The target is a SAM-dependent methyltransferase, or possibly one domain of it, and the binder is a 70-residue minibinder. All structures and binding effects described here are computed predictions, not measurements.

Target sequence: MKTMDSVKSTPGGSSSALTSPAAERNSAAILEVLRAHLPDQGRVLEIAAGSGQHAAAFAAALPGLQWTPSDPSPEARASIEAWRSTADAGNLRPAQTIDMLDEASWSGEALNAPLDAIVCINMIHISPWAATEGLMQLAERSLTRPGGVLYLYGPYREAEVPLAPSNAAFDDSLKARDPAWGLRDRGEVETLARSHGLALTLRRAMPANNLSLIFRRV

Starting binder: MSDFRKYSIYDLQDFDYYLYNAIEDGDDNAEVVESLAKGGLSFDPSMTLEELVESLNRILDEWVERRRRR

In silico complex, binder last:
Amino acid sequence: MKTMDSVKSTPGGSSSALTSPAAERNSAAILEVLRAHLPDQGRVLEIAAGSGQHAAAFAAALPGLQWTPSDPSPEARASIEAWRSTADAGNLRPAQTIDMLDEASWSGEALNAPLDAIVCINMIHISPWAATEGLMQLAERSLTRPGGVLYLYGPYREAEVPLAPSNAAFDDSLKARDPAWGLRDRGEVETLARSHGLALTLRRAMPANNLSLIFRRV
Amino acid sequence: MSDFRKYSIYDLQDFDYYLYNAIEDGDDNAEVVESLAKGGLSFDPSMTLEELVESLNRILDEWVERRRRR
């Protein structure tokens, strides 16, 4: 197969700061929503921050927010730290190990006081439903009351809305890889959030058939 | 294969999703290859978008299999 055999490491590529064309494409649109809905000052925890490309961009653009990225993957955290080492943004905090499937991990600097926001980009469809349940539980206990923000971004299914072909193909590939993964029904996510004291206050259509969802702690 | 070990599963799935969107939008395959190369993933620029997504899906399948074997 030529496809895997043609993948090459960049010579001299010792940098662990990873980039993503998806993050490059969606950062501006996500930032617009965050800027409109997050407070000027406050504490933000990012769940499943991945490469850290979003975290670096958003910390720089939102200097009044203390931005703590987290990811259960040590490879992701290494990339986040590489971004931190080159970013001139003191508000981008050290990467944390926080896993929505492991409540014992819900500790550390980011969780020693109420959060003004929790931001989670693209996790809930690449994880079992238990991770979404964990996310809602963490948000319930950790967000400032009233008005703390849970921000979600990604592709969703919605009742009576035709699913875009790219989202359908992606959903199929996720379910083939793990039957517990897949695009979530936005109404089911909303119902779960409501049972944790989180009211949906924004549904915004985003480029490439994605949604931004904002829930507020009541 | 070791290059892909640096990414989280979320990042790799974002690349996968990016490719499905590129297919739907009819993006130029050489430009997509160039964008992936910025992330450190080198592919033959003559590959079709369908070949690219097939290749990435194979990488993802190996990632999942490695975790199961641990």

The target's site runs from the stretch around L18–R25, past the G50 loop and I121–I126, to P165–W181 and A208–N210. The binder presents mainly its first helix to this surface. Each round mutates the incumbent, the best design so far, and is judged against it.

## Round 1: Y17H

Binding after Y17H is predicted to improve. The binder's tyrosine lies against target P155, N167, F170 and N210, hydrogen-bonding to N167, N210 and the A208 backbone. Histidine keeps the P155 and F170 packing and the N167 bond but gives up the rest. The pose shifts: binder D14 reaches target A22 and binder N21 bonds to target N209, while binder D25 loses its salt bridge to target R25. The smaller polar ring may let the helix seat better. Y17H is carried forward.

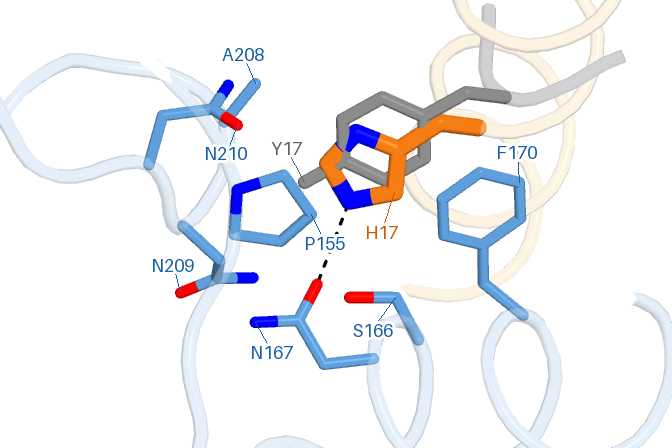
Y17H with target P155, N167, F170 and N210, showing the old side chain in gray, the new one in orange and target residues in blue. Dashes in these pictures mark polar contacts in a single prediction; the description keeps to bonds found in a majority of the models.

## Round 2: Y7S/N21S

The predicted affinity of Y7S/N21S comes out behind the incumbent's. Binder position 7 only grazes target L18 and T19 with either residue. At binder position 21, serine still touches target A208 but lacks asparagine's hydrogen bonds to S166 and N209. Shortening that side chain plausibly costs more than a new bond from binder S35 to target R25 returns, though neither mutation is tested alone.

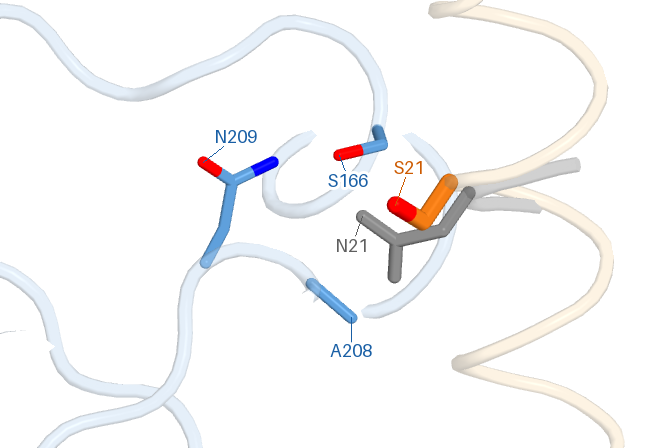
N21S with target S166, A208 and N209.

## Round 3: N57E

For N57E, the prediction is essentially no change in affinity. In the binder's third helix, asparagine hydrogen-bonds to target R177, whereas glutamate bonds to S173. One polar contact seems to replace another, and the added negative charge forms no salt bridge with the arginine. The incumbent keeps N57.

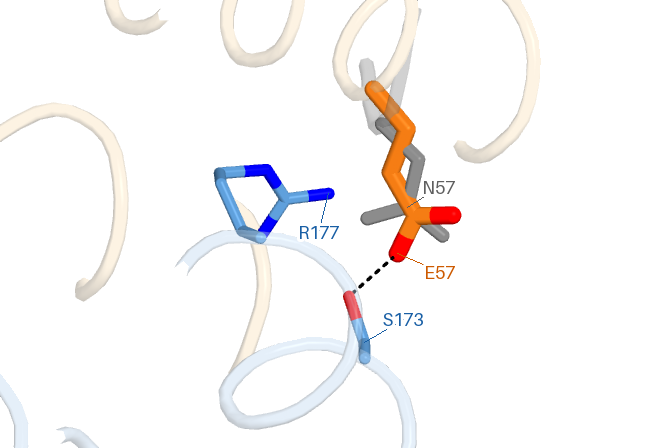
N57E with target S173 and R177.

## Round 4: Y7E/H17N

Against the incumbent, Y7E/H17N ranks far lower for predicted binding. Binder E7 makes firmer contact with target L18 than the tyrosine does. Binder N17 still meets target F170 but loses P155 and the bond to N167, and binder D14 comes off target N122. Asparagine may be too small to do the ring's job, although the new charge at position 7 could also contribute.

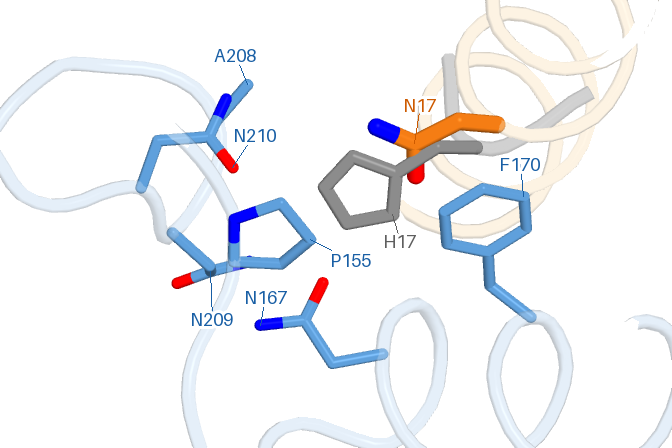
H17N with target P155, N167 and F170.

## Round 5: Y18D/L60P

Binding after Y18D/L60P is predicted to fall sharply. In the incumbent, binder Y18 rests on target R25 and binder L60 on target R177. The variant has no reliable pose, so its contacts cannot be read. Aspartate removes a broad aromatic surface, and proline tends to break a helix; either could be responsible.

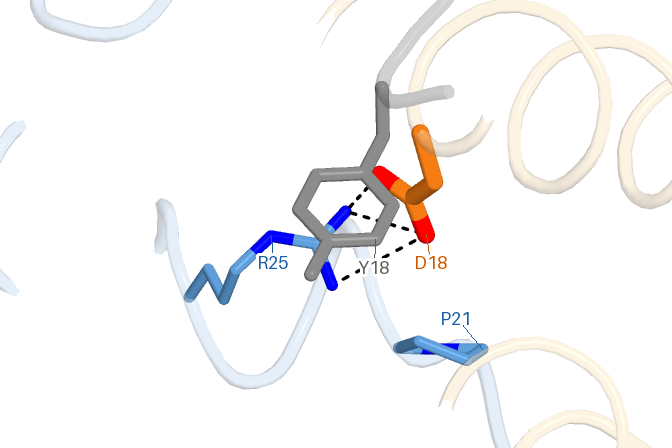
Y18D with target P21 and R25.

## Round 6: F15S

The modelled affinity of F15S comes out far behind. Binder F15 lies against target P21, a favorable pairing of an aromatic face with a proline ring. With serine, the binder cannot be placed with confidence. This lone mutation suggests that a very short polar side chain leaves too little to cover the proline.

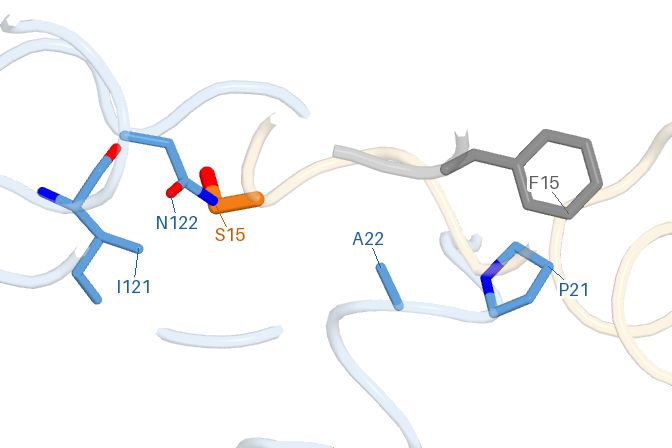
F15S, laid onto the earlier design's pose, with target P21, A22, I121 and N122.

## Round 7: Y20F

For Y20F, the predicted outcome is a loss of affinity. Both rings at binder position 20 contact target S166, A169, F170 and S173. Removing the hydroxyl nevertheless shifts the pose, and binder D14 loses contact with target N122. The hydroxyl may suit this partly polar surface, but the local contacts do not explain the loss.

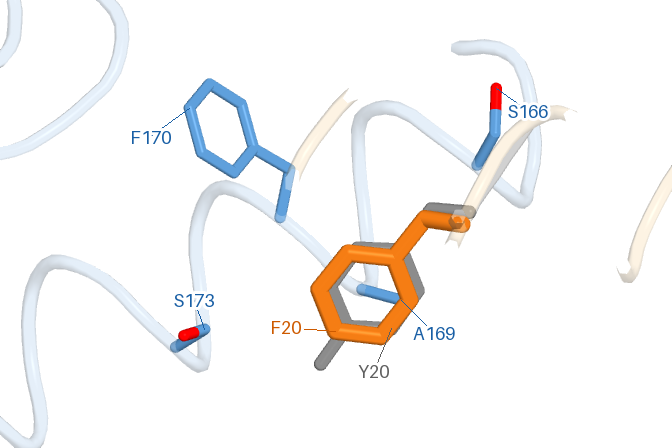
Y20F with target S166, A169, F170 and S173.

## Round 8: Y18A/N57F

Y18A/N57F ranks far below the incumbent for computed binding. Binder A18 scarcely reaches target R25, and binder F57 trades the hydrogen bond to target R177 for packing on A176. In the shifted pose, R177 forms a salt bridge with binder D16 instead of D61, and binder D14 leaves target N122. Losing the ring at position 18 is a theme shared with round 5, but again a second mutation clouds the cause.

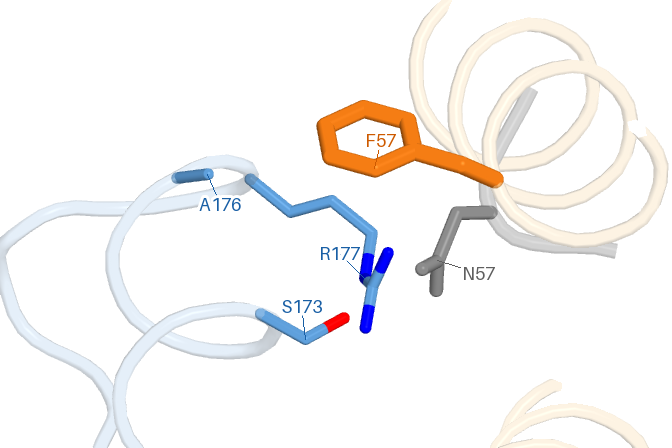
N57F with target S173, A176 and R177.

## Round 9: D16Q

Binding after D16Q is expected to weaken. Binder D16 sits against target F170. Glutamine instead hydrogen-bonds to target S173, while binder Q13 picks up contact with F170. These changes do not obviously explain a loss, though removing a negative charge near target R177 may matter.

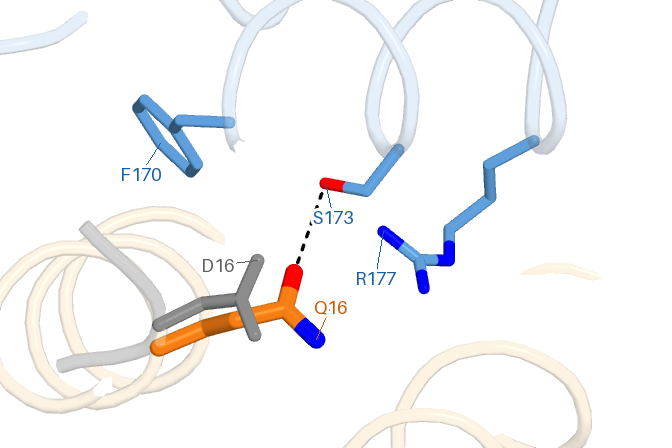
D16Q with target F170, S173 and R177.

## Round 10: R68I

The predicted affinity of R68I trails the incumbent's. Near the binder's C-terminus, arginine hydrogen-bonds to the backbone of target R177. Isoleucine, shorter and without a side-chain donor, finds no lasting contact, and binder D14 loses its contact with target A22. This edge position appears to benefit from a long polar side chain.

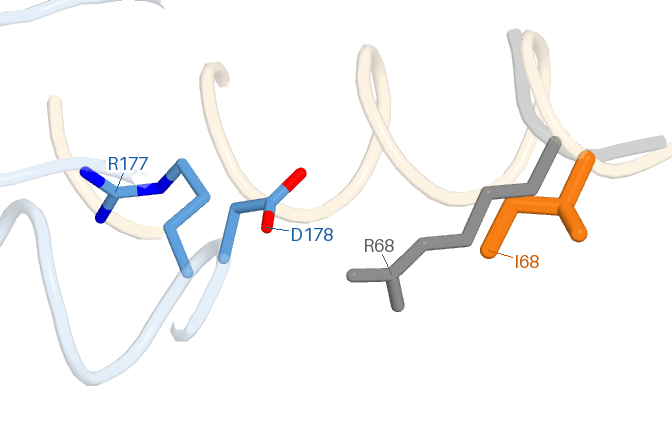
R68I with target R177 and D178.

## Round 11: L36M/L41A

For L36M/L41A, the prediction is a large loss of affinity. Binder L36, in the second helix, touches target P21, while binder L41 lies in a loop with no persistent target contact. The variant yields no trustworthy pose. These leucines may support the binder's own fold, but their separate roles are unresolved.

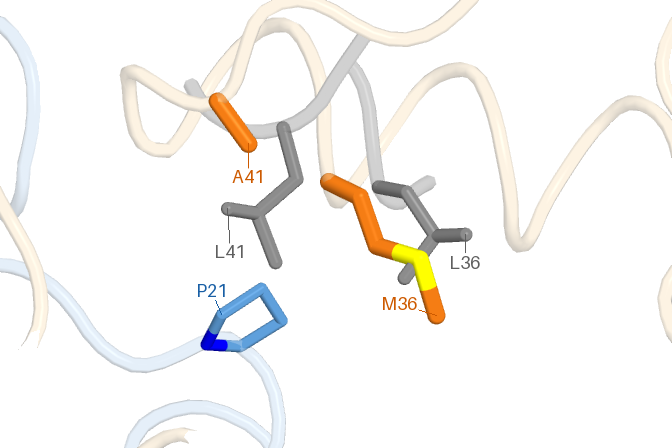
L36M/L41A with target P21.

## Round 12: Y10K/D14M

Y10K/D14M ranks above the incumbent for predicted binding. Binder Y10 lies against target A48, M123 and I126. Lysine keeps only A48 among these and hydrogen-bonds to the backbones of A48 and I121, as suits a flexible chain whose amino group can reach carbonyl oxygens. Binder M14 retains aspartate's packing on target N122, without the hydrogen bond or the A22 contact. Binder N21 also loses its contacts with target A208 and N209.

The gain may come from lysine's backbone bonds, from no longer confining an acid in the interface, or from both. The pair is carried forward alongside Y17H.

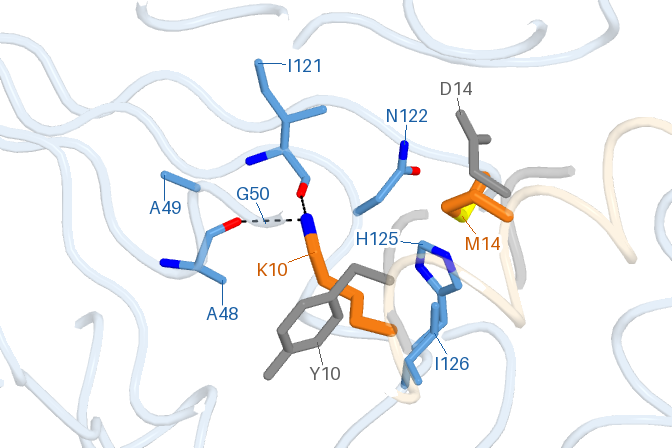
Y10K/D14M with target A48, I121, N122 and I126.

## Round 13: Q13K/Y18E

Binding after Q13K/Y18E is predicted to drop steeply. Binder Q13 nestles against target I126, L174 and W181 and hydrogen-bonds to R177, while binder Y18 covers target P21 and R25. No dependable pose emerges for the variant. Lysine would bring a positive charge beside R177 and hydrophobic residues, and glutamate would remove the ring over P21. Both are plausible costs, and they cannot be separated here.

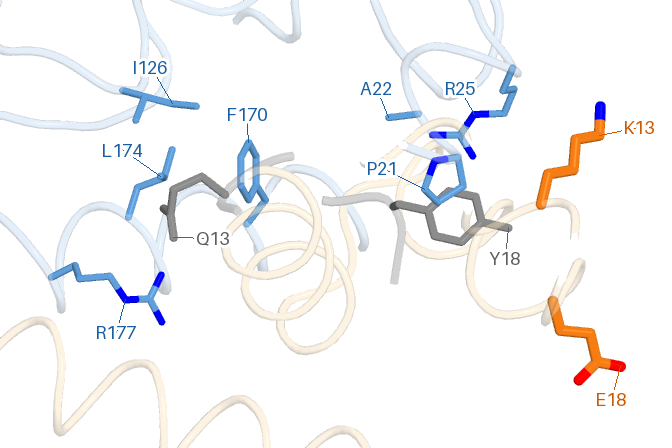
Q13K/Y18E, laid onto the earlier design's pose, with target P21, R25, I126, L174 and R177.

## Round 14: F15Q

The computed affinity of F15Q comes out about even with the incumbent's. Phenylalanine's packing on target S20 and P21 gives way to a hydrogen bond with S20. Binder Q13, M14 and N21 gain contacts with target F170, I126 and A208, respectively. An aromatic ring is therefore not essential in this background. Glutamine may have the reach to compensate where serine did not, although serine was tried on an earlier incumbent. F15 stays.

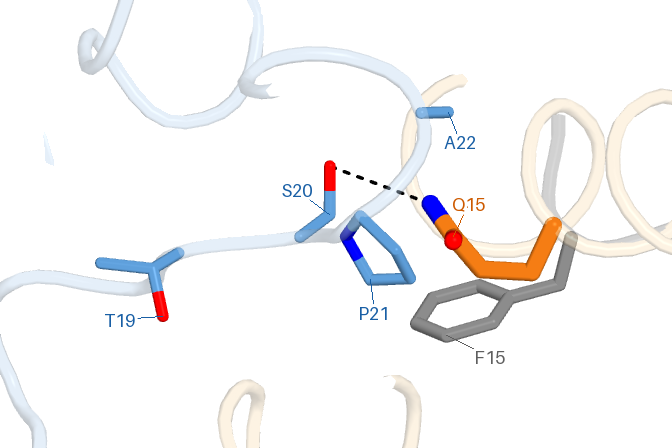
F15Q with target S20 and P21.

## Round 15: G39A

For G39A, the predicted outcome is no real change in affinity. Either residue at binder position 39 only brushes target T19. The variant loses the hydrogen bonds from the backbone of binder K38 to target T19 and from binder R68 to the backbone of target R177. The R68 bond alone may therefore not explain round 10. G39 is retained.

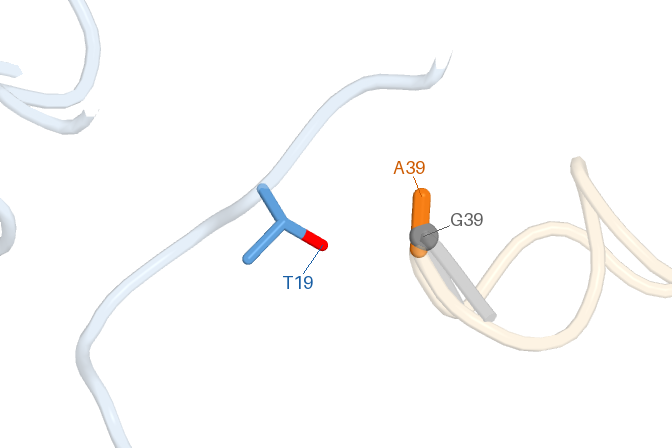
G39A with target T19.

## The final design

The best design is Y10K/D14M/Y17H, from round 12. Its predicted binding is far better than the starting design's, and its interface is modelled with confidence.

Final binder: MSDFRKYSIKDLQMFDHYLYNAIEDGDDNAEVVESLAKGGLSFDPSMTLEELVESLNRILDEWVERRRRR

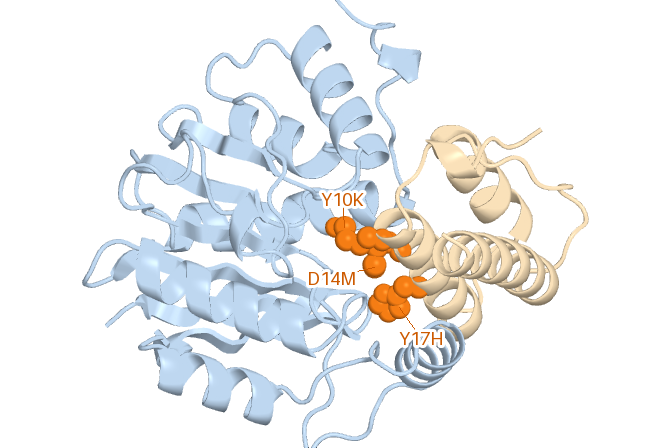
The final complex, with the target in pale blue, the binder in pale orange and the side chains that differ from the start as orange spheres.

## What this target wants

The predictions favor an interface carried by the binder's first helix. At position 17 they prefer histidine, a compact polar ring that meets target P155, F170 and N167. They favor binder K10, reaching the target backbone at A48 and I121, together with binder M14 against target N122. At binder position 20, tyrosine beats phenylalanine, and at 16, aspartate beats glutamine. Position 15 accepts phenylalanine or glutamine beside target S20 and P21.

Binder Y18 over target P21 and R25, Q13 beside target R177 and N21 at target S166 look worth keeping, though each was changed only in a pair. The third helix surrounds target R177 with binder N57, L60, D61, V64 and R68, and glutamate is tolerated at 57.

The predictions argue against serine at binder position 15 and isoleucine at 68. On evidence from paired mutations only, they also discourage small or acidic residues at 18, asparagine at 17, lysine at 13, proline in the third helix, and changing L36 and L41 together.